The target was a flavin-nucleotide-binding protein from Coriobacteriia.

Target sequence: MAVMPKEVQDAFNQMKNVVLATSTPDGVPNVDPMGMKKVIDAETVYISDQFFNKTLANLKENQKVAITFWGDEGAYQIHGTATYINEGEQFEELKAWVDGCFAAMGAPITAKGGVLVHVDELFTCLPGPNAGAKLA

Starting binder sequence: GVEKFILEESAEFGKKYQEEVGKPDPEDFVEAIFDRDTIKEIARKVAKKVAEENGLPPDDDDPEFQELIKKLAKIIRQELFFVFLNFQN

Predicted structure:
Amino acid sequence: MAVMPKEVQDAFNQMKNVVLATSTPDGVPNVDPMGMKKVIDAETVYISDQFFNKTLANLKENQKVAITFWGDEGAYQIHGTATYINEGEQFEELKAWVDGCFAAMGAPITAKGGVLVHVDELFTCLPGPNAGAKLA
Amino acid sequence: GVEKFILEESAEFGKKYQEEVGKPDPEDFVEAIFDRDTIKEIARKVAKKVAEENGLPPDDDDPEFQELIKKLAKIIRQELFFVFLNFQN
């Protein structure tokens, strides 16, 4: 597990959409922007599931994921291991948060699940001589 | 500012939609809010609020007001797109 510095956590929370990559076991990639997301702690982020289809199918067979995002001073890539949740106290709290966001917008949309992504490695995506370097 | 007005007018559309439809299917709602006439009407309502905030009467015959509506429709479509982008087939 890697520990995200505070500025990385802030970038994740501030960006409107992060980009989640999943794949089939034989390597067919899938990428989508994800808006209902937040940092759980320095080693874990959360992405809510309202409409997953291929992403959910991939996560059932391959828990390795990547997430890219950026902030004011940096750009980042996470390599992580996903755990899908759809029950329990933690999920119900996250669902309440997500459902509340959609309700405030007048949208009849609710979370059906979500994915906890445990940060295995963290990389910079900034250009320059250190492009692609591991940060943690 | 403009982002606040977009949220308010989009939420008002959603509330009216749910009152009229009852138990709407989420996918049908997304289709409805992305309808071009729907986005244009939300944009017009936001444009009215922007004009009023600046002390200007909204005027459908004013080319600047019509251009504001066009700009806002584009912005609103993009904002709603990012909110609902988790649609995967």

All structures, and the effect of every swap, were computed predictions rather than measurements.

## Trial 1

S10D+F29Y+F84A+F87Y was applied to the starting design. Binder Ser10 had grazed target Met105, Phe29 had rested on Ala107 and Pro108, Phe84 on Phe102, Ala107 and Ile109, and Phe87 on Phe51. The variant ranked far lower and could not be placed confidently on the target. Stripping the ring from position 84, in helix 4, plausibly removed a hydrophobic anchor, although no swap was tested alone.

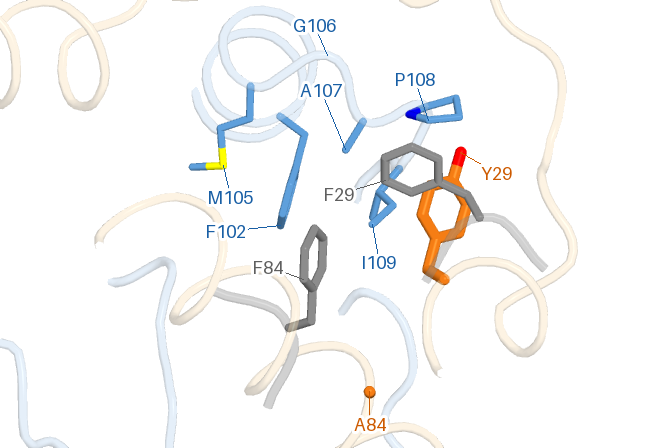
F29Y+F84A near target Phe102, Ala107, Pro108 and Ile109, with old side chains in gray, new ones in orange and target residues in blue. Only one of the repeated predictions is pictured each time, with dashes for its possible hydrogen bonds; some don't hold up in repeat predictions, and the text doesn't count them.

## Trial 2

A11M+K15E+F29Y+Q88M also began from the starting design, where binder Ala11 lay against target Met105 and Phe29 against Ala107 and Pro108. Binder Lys15 and Gln88 only brushed Gly106 and Asn53, respectively. The result was a predicted loss. Binder Met11 added a backbone hydrogen bond with target Met105, Tyr29 kept the old ring's partners, and Glu15 and Met88 stayed marginal. These contacts did not explain the decline.

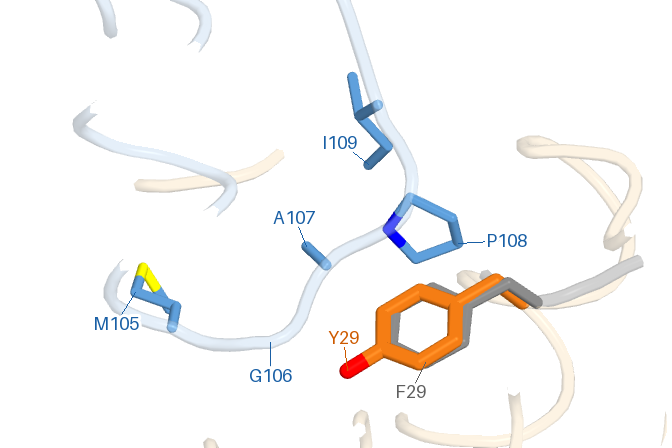
F29Y beside the target stretch from Met105 to Ile109.

## Trial 3

K15L+Q18F altered helix 1, where binder Lys15 grazed target Gly106, and Gln18 hydrogen-bonded to the Gly106 backbone while leaning on Pro108. The pair was predicted to diminish binding sharply. No reliable pose emerged; a rigid phenyl ring may have fitted this target loop less well than a flexible, polar amide.

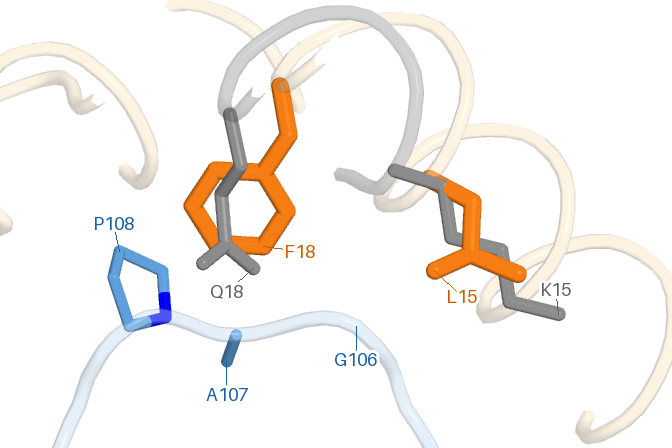
K15L+Q18F with target Gly106, Ala107 and Pro108.

## Trial 4

V83F+L85A+F87G+N89E changed the end of helix 4 and the tail beyond it. Binder Val83 had contacted target Met105, Leu85 had met Pro33, Phe87 had met Phe51, and Asn89 had skimmed Asn53 and Lys54. The predicted gain was large, and this variant became the running best.

Binder Phe83 nestled among target Met36, Cys101, Phe102 and Met105. Ala85 and Gly87 made backbone-to-backbone hydrogen bonds with target Gly35 and Pro33, respectively, while Glu89 lay against Lys54, though near the like-charged Asp32. Binder Glu27 and Val30 took over contact with target Phe51. The new ring probably filled a hydrophobic pocket while smaller side chains let the tail's backbone approach, but the contributions could not be separated.

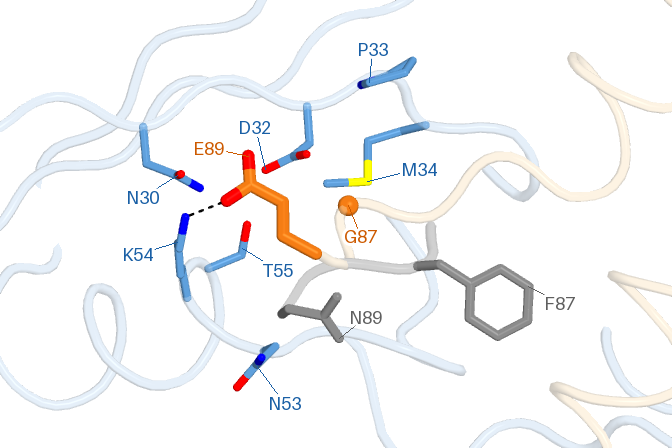
F87G+N89E with target Asp32, Pro33, Asn53 and Lys54.

## Trial 5

L7V+Q18L+G87I+E89D was made on the trial 4 design. There, binder Leu7 touched target Met105, Gln18 and Gly87 bonded to the backbones of Gly106 and Pro33, and Glu89 rested on Lys54. The modelled interaction became much weaker. Val7 kept its partner and Asp89 gained bonds to the target backbone, but Leu18 and Ile87 lost their hydrogen bonds. Binder Ile87 now met target Phe51, which Glu27 and Val30 no longer reached, suggesting that a branched side chain had shifted the tail.

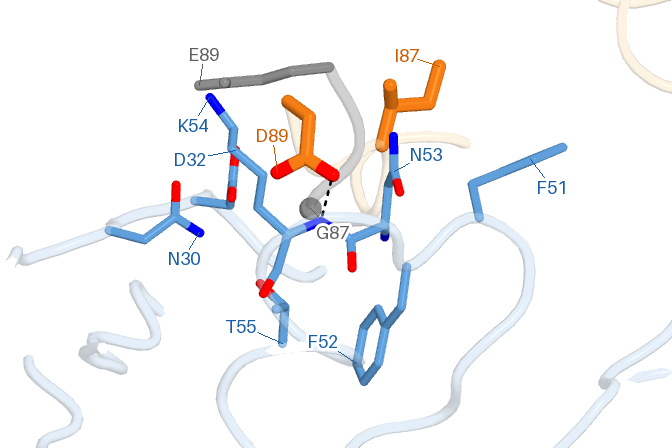
G87I+E89D with target Asp32, Phe51, Asn53 and Lys54.

## Trial 6

F82K+E89N replaced binder Phe82, which lay across target Lys16 and Asn17, and Glu89, next to target Lys54. A large predicted loss followed. Neither new residue held a stable contact, and binder Gly87 lost its bond to target Pro33. Lysine may have been disfavored beside the target's positive Lys16, while asparagine gave up a charge complementary to Lys54.

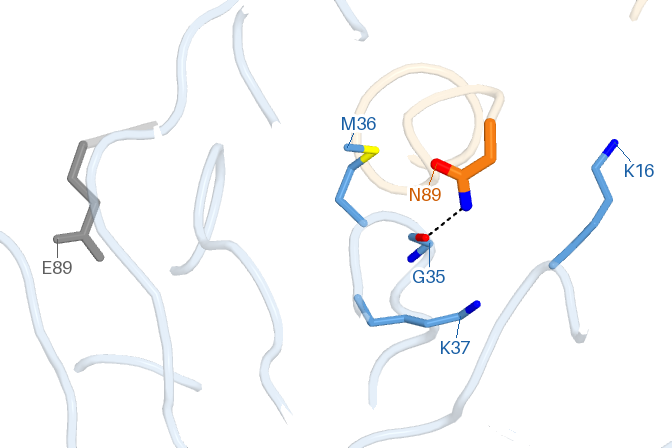
E89N, with the old binder laid onto the new pose and target Lys16, Gly35, Met36 and Lys37 drawn.

## Trial 7

L7W+Q18Y put aromatic rings into helix 1, where binder Leu7 had touched target Met105 and Gln18 had engaged Gly106 and Pro108. The design ranked lower than the running best. Trp7 still reached target Met105, but Tyr18 made no lasting contact. Together with trials 3 and 5, this suggested that bulky, largely nonpolar residues suited position 18 poorly.

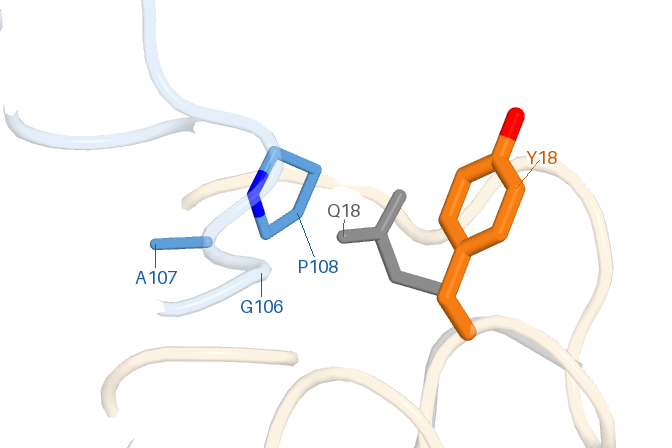
Q18Y with target Gly106, Ala107 and Pro108.

## Trial 8

E27W+F82Q changed binder Glu27, in helix 2 against target Phe51, and Phe82, against target Lys16 and Asn17. These swaps were predicted to diminish binding. Trp27 stayed on Phe51, while Gln82 kept Lys16 and hydrogen-bonded to Asn17 through its own backbone. The loss of a broad aromatic face at position 82 may have mattered, but the contacts gave no clear cause.

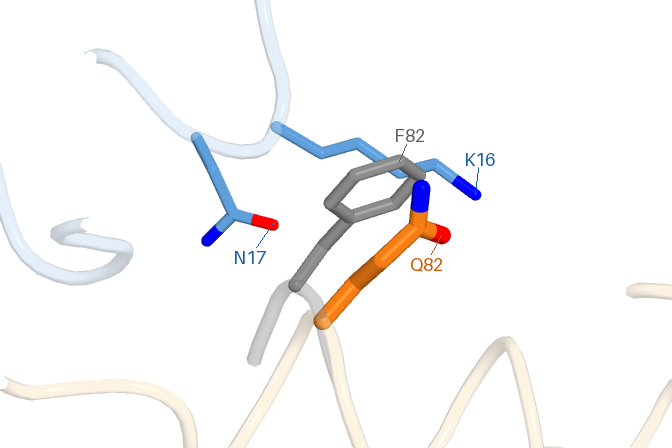
F82Q with target Lys16 and Asn17.

## Trial 9

F29L+F81R exchanged binder Phe29, which sat on target Ala107 and Pro108, and Phe81, which sat on target Pro33. The variant ranked far lower, with no dependable placement on the target. Aromatic rings stack well on proline, so giving up both pairings, one for a charged side chain, was a plausible cause.

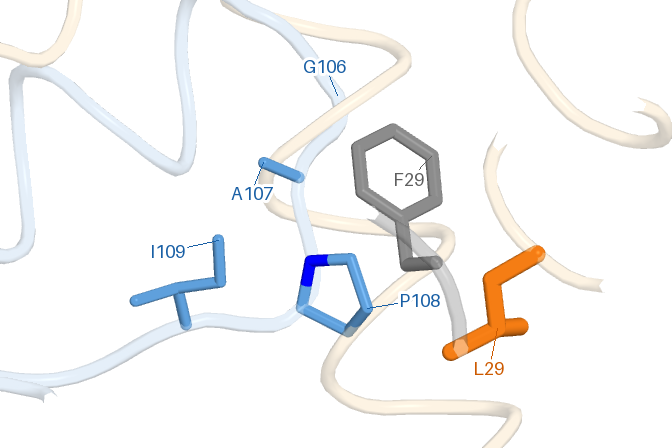
F29L, with the variant laid onto the earlier design's pose, beside target Gly106 to Ile109.

## Trial 10

F84S+E89Q affected binder Phe84, set among target Phe102, Ala107 and Ile109, and Glu89, beside target Lys54. The modelled interaction weakened greatly. Ser84 merely brushed target Phe51, Gln89 scarcely reached Lys54, and binder Ala85 lost its bond to target Gly35. Like alanine in trial 1, serine was probably too small to cover the hydrophobic patch.

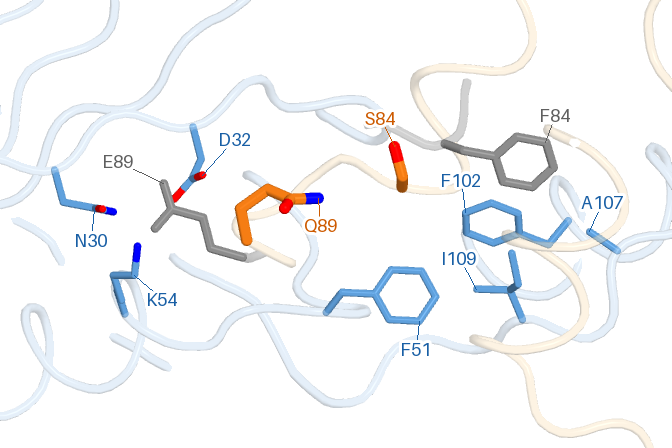
F84S+E89Q with target Phe51, Lys54, Phe102, Ala107 and Ile109.

## Trial 11

Q18T+F84Y replaced binder Gln18, the partner of target Gly106 and Pro108, and Phe84, the partner of Phe102, Ala107 and Ile109. The pair was predicted to boost binding and was carried forward. Tyr84 preserved the ring's contacts, whereas Thr18 only grazed Pro108, so the hydrogen bond to target Gly106 appeared dispensable. Tyrosine kept an aromatic surface on the patch, but the contacts at these two positions did not account for the gain.

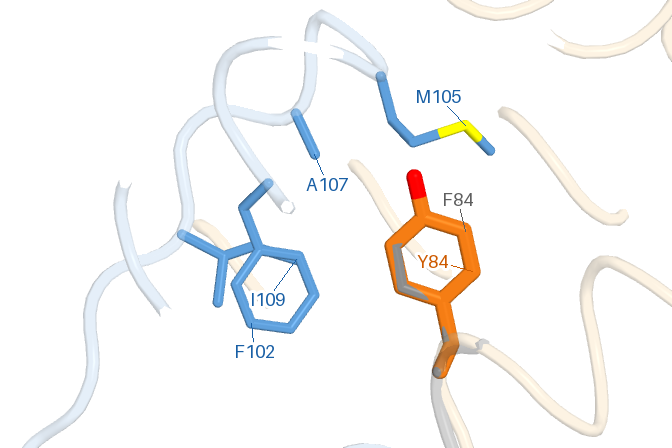
F84Y with target Phe102, Met105, Ala107 and Ile109.

## Trial 12

F81W+F82W+G87R+E89Y was made on the trial 11 design. Binder Phe81 had rested on target Pro33 and Phe82 on Lys16 and Asn17. Gly87 had lightly touched the surface around target Pro33 and Phe51, and Glu89 had hydrogen-bonded to Lys54 and Thr55. The predicted loss was large. Both tryptophans and Tyr89 made little or no contact, Arg87 lay on target Phe51, and binder Ala85 and Asn86 lost bonds to the target backbone. The added bulk likely pushed the tail out of position.

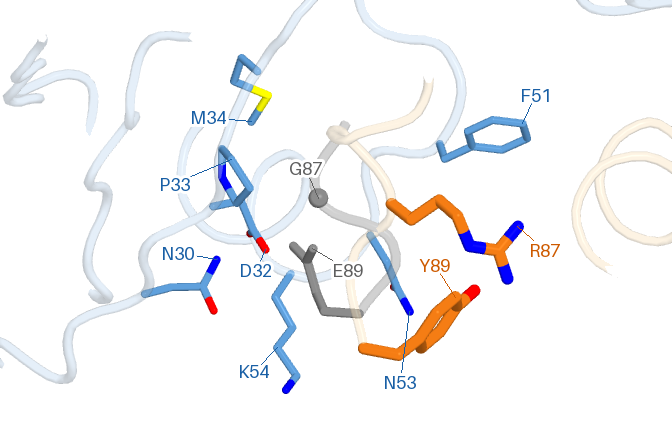
G87R+E89Y with target Asp32, Pro33, Phe51 and Asn53.

## Trial 13

In S10M+D61E+L80I+E89N, binder Ser10 and Leu80 had only skimmed target Met105, Asp61 had lacked a stable partner, and Glu89 had bonded to target Lys54 and Thr55. The variant ranked lower. Met10 settled on target Met105, and Asn89 bonded to Asp32 and the Lys54 backbone but no longer to Thr55. Losing glutamate's hydrogen bonds may have outweighed relief from repulsion by target Asp32.

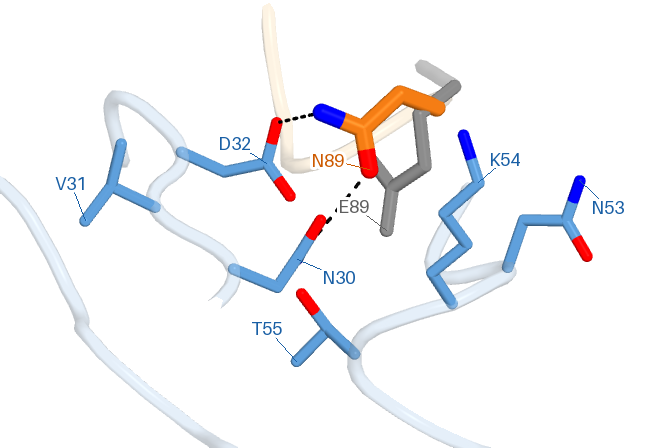
E89N with target Asp32, Asn53, Lys54 and Thr55.

## Trial 14

E79D+N86V altered binder Glu79, salt-bridged to target Lys16, and Asn86, which hydrogen-bonded to the target backbone at Pro33, Ser48, Gln50 and Phe51. The modelled interaction got much weaker. Asp79 retained the salt bridge, whereas Val86 touched Gln50 and Phe51 without any of those bonds. Valine has no side-chain donor or acceptor, making N86V the likelier cause.

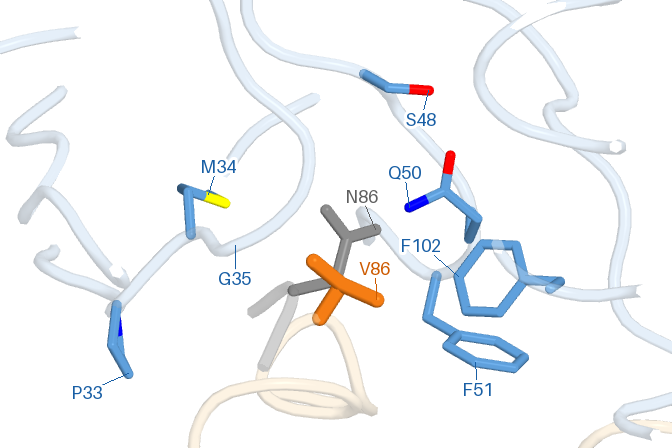
N86V with target Pro33, Ser48, Gln50 and Phe51.

## Trial 15

E19K+V30L changed binder Glu19, which had no regular target contact, and Val30, in helix 2 against target Phe51. The design ranked higher and became the running best. Lys19 remained unengaged, while Leu30 spanned target Phe51 and Ile109. Binder Thr18 and Phe29 also picked up target Gly106, although Glu27 left Phe51. Leucine's longer reach probably helped by linking two hydrophobic surfaces.

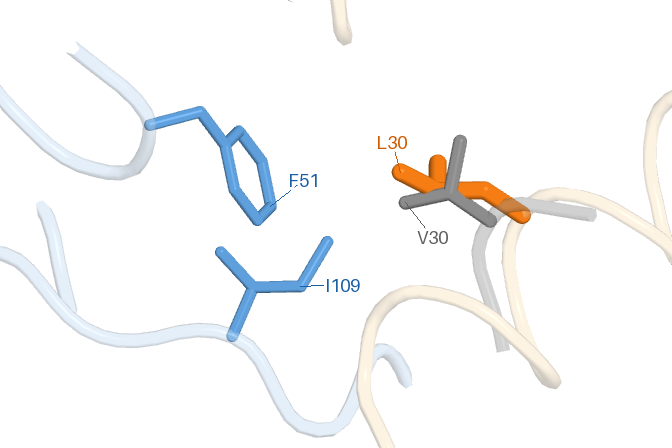
V30L with target Phe51 and Ile109.

## Trial 16

K4E+G14A+K15R+Y84F was made on the trial 15 design. Binder Lys4 had no stable partner, Gly14 and Lys15 brushed the target around Met105 and Gly106, and Tyr84 covered Phe102, Ala107 and Ile109. The set was predicted to diminish binding greatly. Phe84 kept those contacts and added Met105, while Ala14 met target Gly106 and binder Phe29 lost it. Crowding by the new methyl group or removal of the tyrosine hydroxyl could have contributed, but the contacts left the size of the drop unexplained.

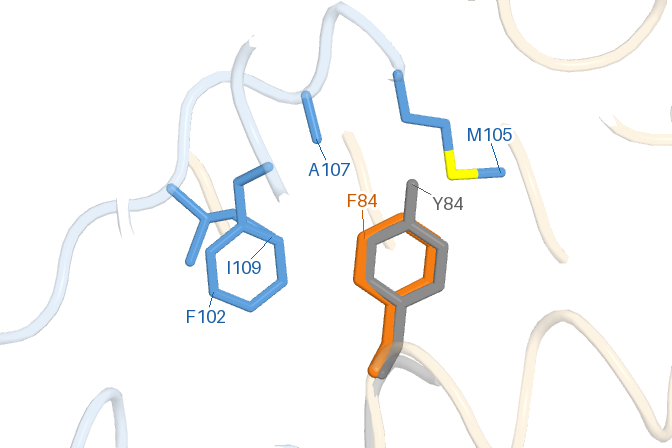
Y84F with target Phe102, Met105, Ala107 and Ile109.

## Trial 17

A85I+Q88W enlarged two tail residues: binder Ala85, which touched target Pro33 and bonded to Gly35, and Gln88, which lay on target Phe51. The outcome was a predicted loss. Both replacements kept those contacts, but binder Phe81 left target Pro33, and Asn86 lost its bond to Phe51 and its contact with Phe52. The larger side chains may have unsettled their neighbors.

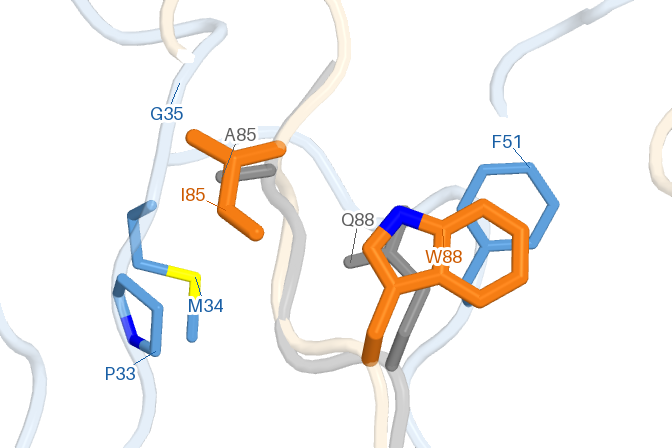
A85I+Q88W with target Pro33, Met34, Gly35 and Phe51.

## Final design and target preferences

The overall best was the trial 15 design, which ranked far higher than the start and carried Q18T+E19K+V30L+V83F+F84Y+L85A+F87G+N89E.

Final binder sequence: GVEKFILEESAEFGKKYTKEVGKPDPEDFLEAIFDRDTIKEIARKVAKKVAEENGLPPDDDDPEFQELIKKLAKIIRQELFFFYANGQE

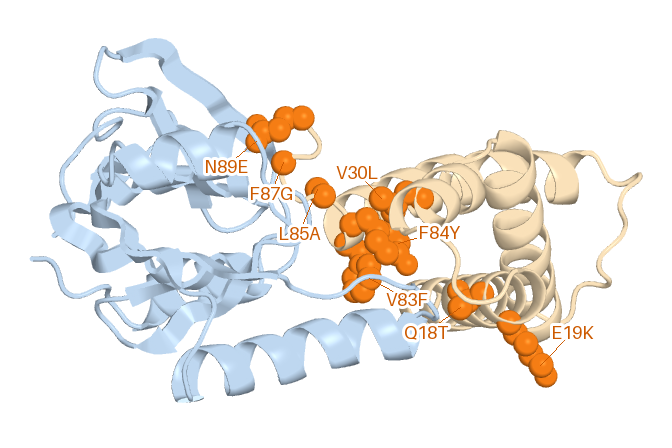
The final complex, with the target in pale blue, the binder in pale orange and side chains that differ from the start as orange spheres.

Because swaps always came in groups, preferences at single positions remained inferences. The predictions favored an aromatic end to binder helix 4: Phe81 on target Pro33, Phe82 on Lys16 and Asn17, Phe83 among Met36, Cys101, Phe102 and Met105, and Tyr84 on Phe102, Ala107 and Ile109. Binder Phe29 and Leu30 extended this hydrophobic surface to target Pro108 and Phe51, and an acidic residue at binder position 79 paired with target Lys16.

In the binder's tail, the predictions favored small residues at 85 and 87 for backbone pairing, asparagine at 86 for hydrogen bonds to the target backbone, and glutamate at 89 beside target Lys54 and Thr55. They disfavored designs with bulk at binder positions 18, 85 or 87, a small residue at 84, valine at 86, or replacements for Phe29, Phe81, Phe82 or Glu89.